Target, an Enterobacterales fimbrial protein: MSLTGCTTGQNGSSNVKAFFEPGANTDFNTNKLKNASSDGAQNVQIQLLNNDGTTAIQLGKDFVGQDVHSEAINSDDEATLRYMAQYYATGKAIVGDVTSSVNYTIAYE

Starting binder, a nanobody (VHH): DVQLQESGGGLVQAGGSLRLSCAASGSVSSFFSMGWWRQAPGKEREFVARISRSGSTELADSVKGRFTISIDSAENTLALQMNRLKPEDTAVYYCFASGLRFYWGQGTQVTVSS

The target site comprised strand residues Phe19, Phe20 and Thr105, loops around Glu21–Lys34 and Leu59–Asp62, and helical Phe63. The binder met it with its CDR loops and framework. Numbering is sequential along each chain, not by an antibody scheme. All structures and outcomes were computed, not measured.

Round 1 made R101H in CDR3, where Arg101 formed a salt bridge with target Asp62. Predicted binding improved, and the variant became the parent. His101 hydrogen-bonded to Asp62, and binder Leu100 gained a backbone hydrogen bond with target Val64. The shorter side chain may have let the loop settle closer.

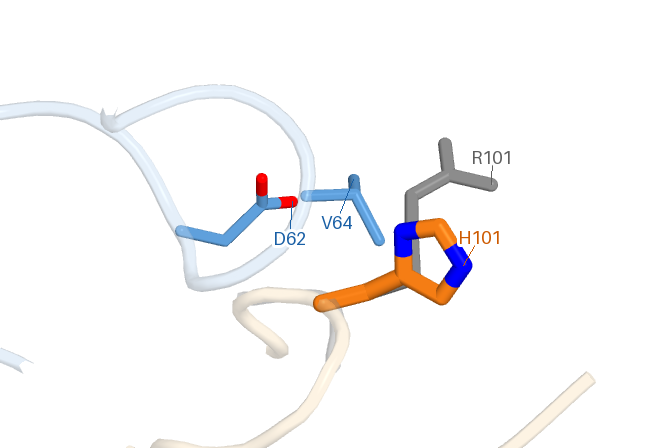
R101H with target Asp62 and Val64, with the old side chain gray, the new one orange and target residues blue. Here and below, any dashes link polar atoms that lie close in one sampled model; only those that persist from model to model count as bonds in the text.

Round 2 combined S98N/H101I in CDR3, replacing hydrogen-bond partners of target Glu21 and Asp62, respectively. The computed verdict was detrimental. Asn98 lay against target Phe19 and Ile101 against Asp62, both without hydrogen bonds, and binder Gly99 lost its backbone bond to target Phe63. These polar losses probably contributed.

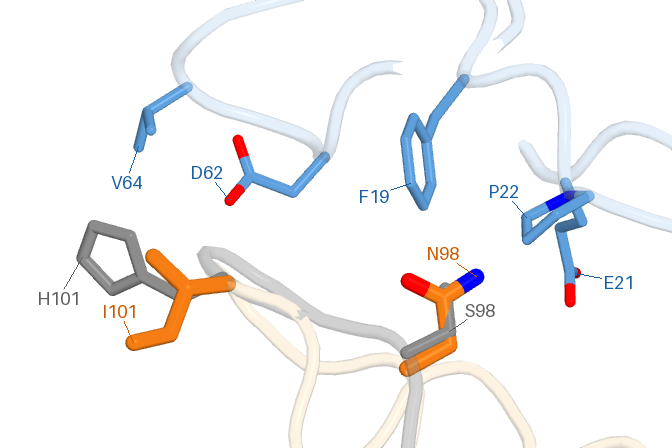
S98N/H101I with target Phe19, Glu21, Pro22, Asp62 and Val64.

Round 3 made F102W in CDR3. Phe102 rested against target Phe19, Pro22, Lys61 and Asp62, its backbone hydrogen-bonded to Asp62. Binding was presumably reduced. Trp102 kept these contacts and reached target Phe28 and Gly60, but the Gly99–Phe63 bond disappeared. In this parent, the larger ring may have displaced the loop.

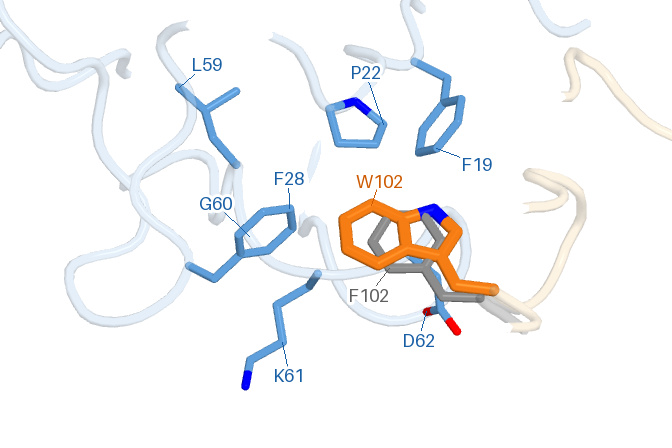
F102W with target Phe19, Pro22, Phe28 and Leu59–Asp62.

Round 4 paired F96Y/L100T in CDR3. Phe96 contacted target Pro22, while Leu100 lay against target Phe63 and bonded to the Val64 backbone. Modelled binding was much worse. Tyr96 retained Pro22, but Thr100 only grazed the target, and the backbone bonds of binder residues 99, 100 and 102 were lost. Threonine may cover Phe63 poorly, although neither edit was tested alone.

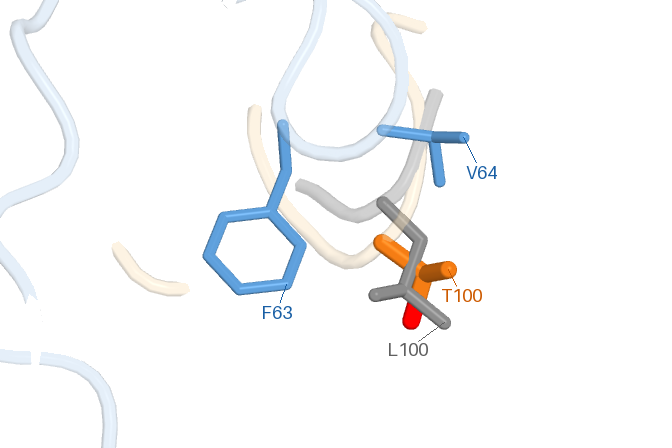
L100T with target Phe63 and Val64.

Round 5 made F32P in CDR1, removing a ring that touched target Phe19, Phe63 and Thr105. Predicted binding worsened sharply, and the binder could not be placed reliably. Proline offers no aromatic surface and restricts the backbone, either of which could have mattered.

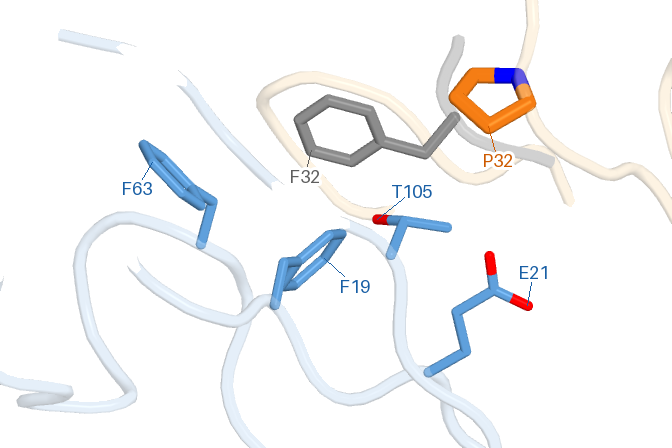
F32P with target Phe19, Glu21, Phe63 and Thr105.

Round 6 tested F102Y, adding a hydroxyl to the ring beside target Phe19, Pro22, Lys61 and Asp62. The edit was computed to be detrimental. Tyr102 preserved those contacts and added a hydrogen bond to the Lys61 backbone, so the contacts did not explain the decline.

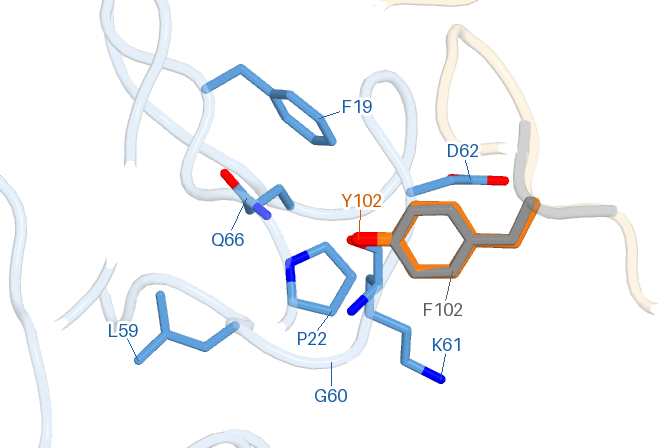
F102Y with target Phe19, Pro22, Leu59–Asp62 and Gln66.

Round 7 made G99T in CDR3, where glycine shared a backbone hydrogen bond with target Phe63. Binding was expected to weaken. Thr99 merely brushed target Phe19, the backbone bonds of binder residues 99, 100 and 102 vanished, and binder Phe32 left Phe63. Branching next to the backbone may have distorted the loop.

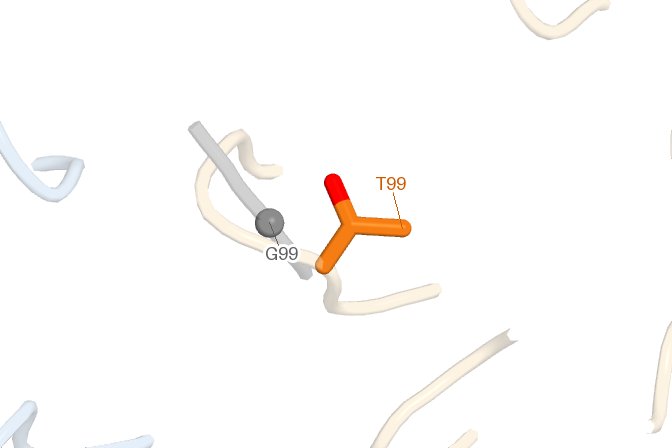
G99T, with no target residue near enough to be drawn.

Round 8 joined F32L/S98R. Phe32 touched target Phe19, Phe63 and Thr105, and Ser98 hydrogen-bonded to target Glu21. The predicted verdict was much worse, with no dependable binding geometry. Arginine could in principle pair with Glu21, but the result could not be assigned to either edit.

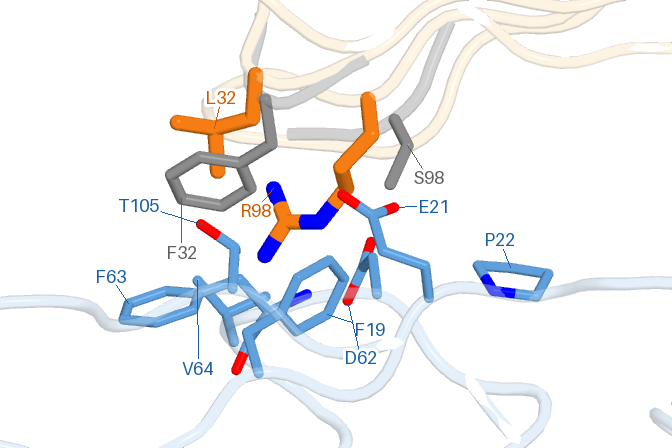
F32L/S98R laid onto the parent's pose, with target Phe19, Glu21, Pro22, Asp62–Val64 and Thr105.

Round 9 applied H101V/F102V, replacing the hydrogen bond to target Asp62 and the ring beside target Phe19 and Pro22. Predicted binding fell steeply, and the arrangement of the complex was uncertain. Valine's short, nonpolar side chain probably could fill neither role.

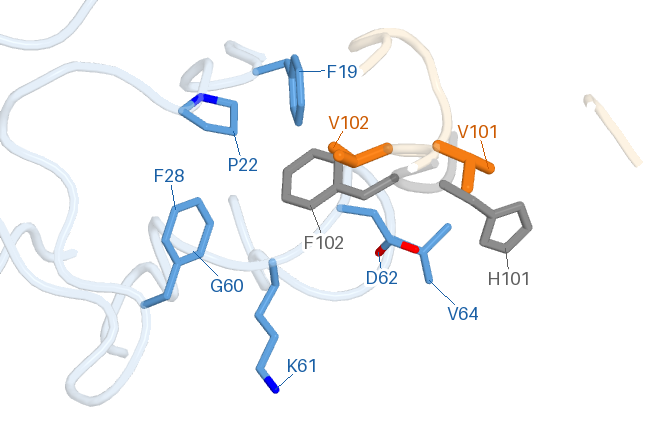
H101V/F102V with target Phe19, Pro22, Phe28, Gly60–Asp62 and Val64.

Round 10 tested F32L alone, at the contact with target Phe19, Phe63 and Thr105. It was computed to be strongly detrimental. Leu32 reached only Thr105, and binder residues 99, 100 and 102 lost their backbone bonds. Hydrophobicity alone seemed insufficient; the ring may have helped seat CDR3.

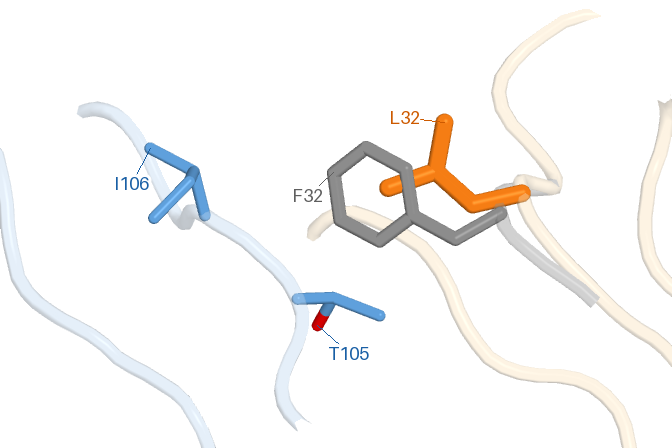
F32L with target Thr105 and Ile106, the parent laid onto the new pose.

Round 11 combined S52T/G99S. Ser52, in CDR2, had no consistent target contact, whereas Gly99 bonded to the target Phe63 backbone. Binding was presumably much reduced. Thr52 likewise found no steady partner, and binder residues 98, 99 and 100 lost their hydrogen bonds. The losses clustered around Ser99, suggesting a shifted CDR3 without excluding an effect of S52T.

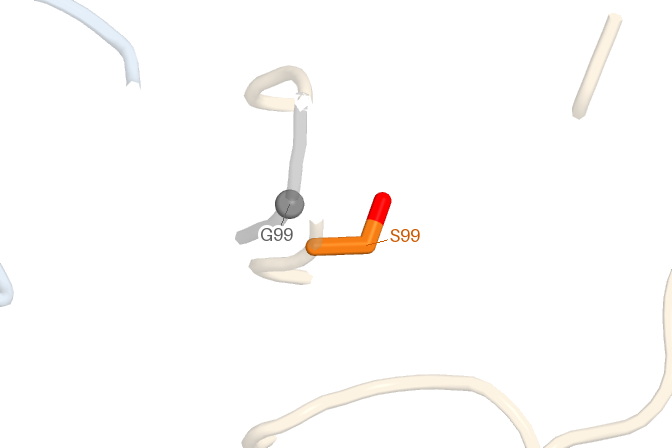
G99S, with no target residue within drawing range.

Round 12 made H101R/F102R, replacing the histidine bonded to target Asp62 and the ring against target Phe19, Pro22 and Lys61. The modelled outcome was far worse, and no reliable placement emerged. Because the starting binder had accommodated Arg101, the likelier cause was the charge replacing the ring at 102.

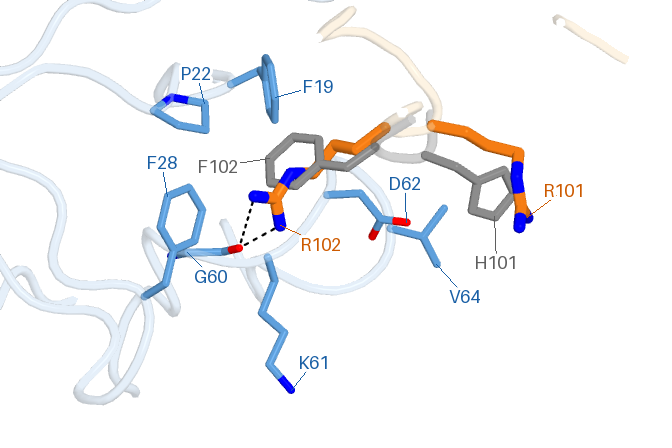
H101R/F102R with target Phe19, Pro22, Phe28, Gly60–Asp62 and Val64.

Round 13 paired L100W/F102K. Leu100 engaged target Phe63 and Val64, and Phe102 the surface around target Phe19 and Pro22. Predicted binding worsened greatly. Trp100 contacted Phe63 and Val64 without the backbone bond. Lys102 hydrogen-bonded to the target Gly60 backbone but left Phe19 and Pro22, and binder Glu44, Ser98 and His101 lost polar contacts. Uncovering that nonpolar surface was a plausible cause, though the edits were not separated.

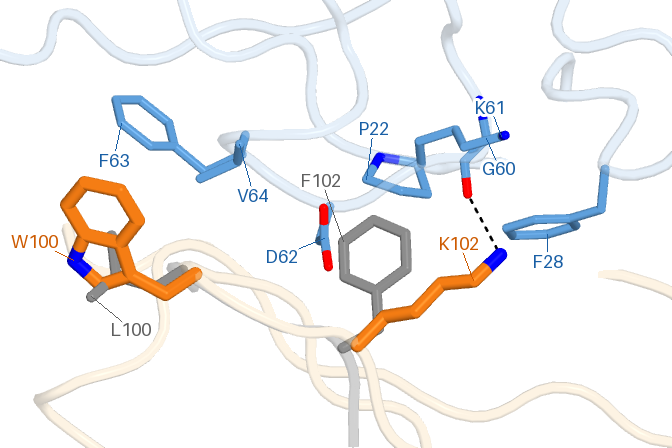
L100W/F102K with target Pro22, Phe28 and Gly60–Val64.

Round 14 made F32Y, adding a hydroxyl to the ring touching target Phe19, Phe63 and Thr105. The computed effect was strongly detrimental. Tyr32 kept Phe19 and Thr105 but lost Phe63. Binder Ser98 and Gly99 lost their hydrogen bonds, and framework Glu44 its salt bridge with target Lys34. Accommodating the hydroxyl may have shifted the whole binder.

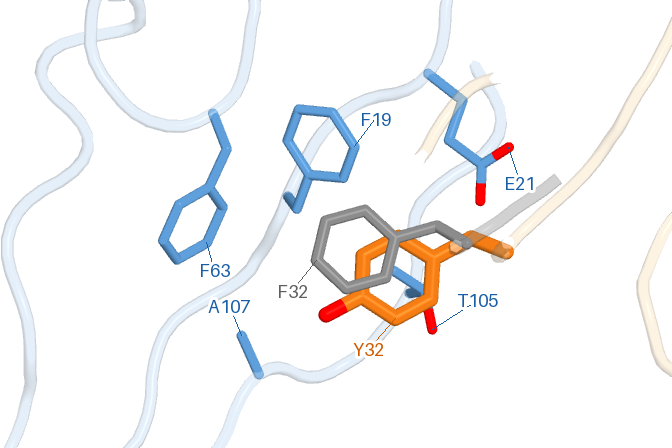
F32Y with target Phe19, Glu21, Phe63, Thr105 and Ala107.

Round 15 tested G99Y, at the backbone bond to target Phe63. Binding was presumably maintained, and the parent was retained. Tyr99 only skimmed Phe63, while the other contacts persisted. Side-chain size alone therefore seemed not to explain the earlier results at this position.

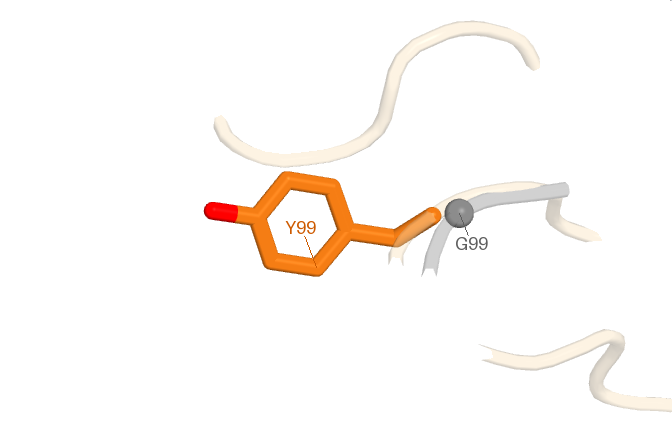
G99Y, with no target residue close enough to appear.

Round 16 combined S98F/F102W. Ser98 hydrogen-bonded to target Glu21, and Phe102 lay against target Phe19, Pro22, Lys61 and Asp62. Predicted binding improved, and this variant became the parent. Phe98 spread across target Phe19, Phe20, Glu21 and Thr105, while Trp102 added Phe28, Gly60 and a hydrogen bond to the Phe20 backbone. Binder Arg50 gained a salt bridge with Glu21, Phe32 kept only Thr105, and Glu58 lost its bond to target Asn103. Since F102W alone had fared worse, the gain required S98F, which may have taken over covering Phe19 from Phe32.

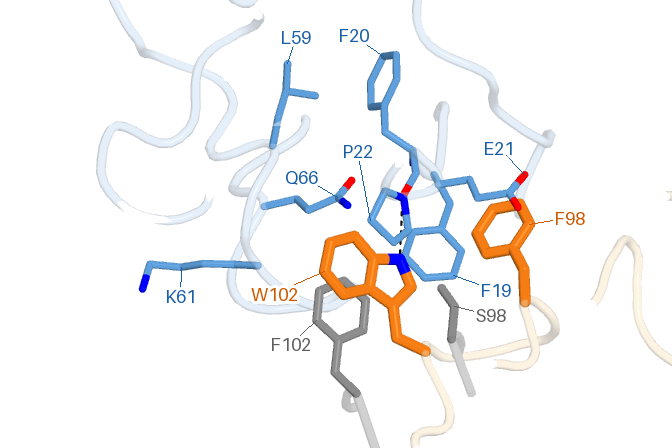
S98F/F102W with target Phe19–Pro22, Leu59, Lys61 and Gln66.

Round 17 applied H101S/W102F. His101 now only brushed target Phe19, Asp62 and Phe63, whereas Trp102 made broad contact and hydrogen-bonded to target Phe20 and Asp62. Modelled binding dropped sharply. Ser101 stayed marginal, Phe102 lost both bonds and the contact with target Phe28, and the Glu44–Lys34 salt bridge broke. This suggested that tryptophan mattered alongside Phe98, although H101S may have contributed.

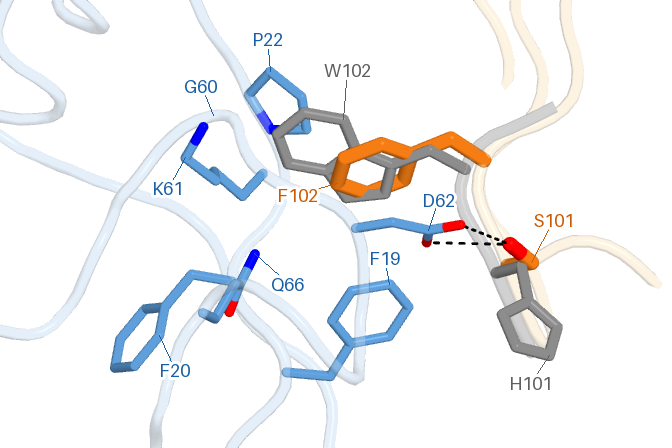
H101S/W102F with target Phe19, Phe20, Pro22, Gly60–Asp62 and Gln66.

The best design came from round 16 and carried S98F/R101H/F102W. Its interface was modelled with confidence, and its predicted binding was far better than that of the starting binder.

Final sequence: DVQLQESGGGLVQAGGSLRLSCAASGSVSSFFSMGWWRQAPGKEREFVARISRSGSTELADSVKGRFTISIDSAENTLALQMNRLKPEDTAVYYCFAFGLHWYWGQGTQVTVSS

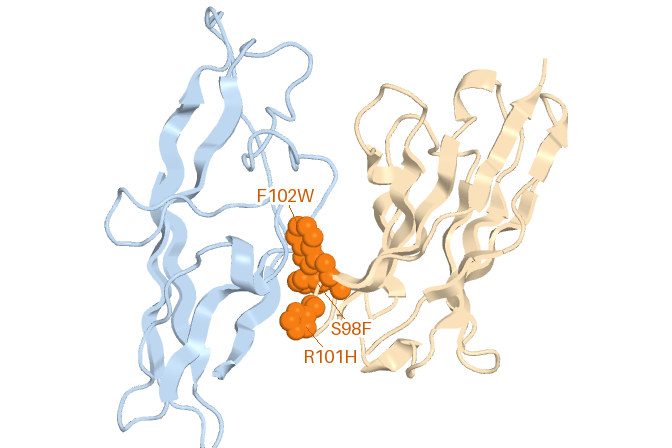
The final complex, with the target pale blue, the binder pale orange and side chains differing from the start as orange spheres.

Overall, the predictions favored aromatic coverage of the target's Phe19–Pro22 stretch by binder Phe98 and Trp102 together, with Trp102 also hydrogen-bonded to target Phe20 and Asp62. They preferred histidine to arginine at 101, and phenylalanine at 32 to proline, leucine or tyrosine. Binder Trp37, Arg45, Phe47 and Phe96 covered target Pro22–Ala24 and Phe28, while Arg50 and Glu44 paired with target Glu21 and Lys34; none of these was varied alone. The predictions disfavored threonine at 99, tyrosine at 102, tryptophan at 102 without Phe98, and paired edits that replaced Leu100 or put small or charged residues at 102. Added contacts did not by themselves bring a predicted gain, and declines often accompanied the loss of CDR3 backbone bonds to target Asp62–Val64.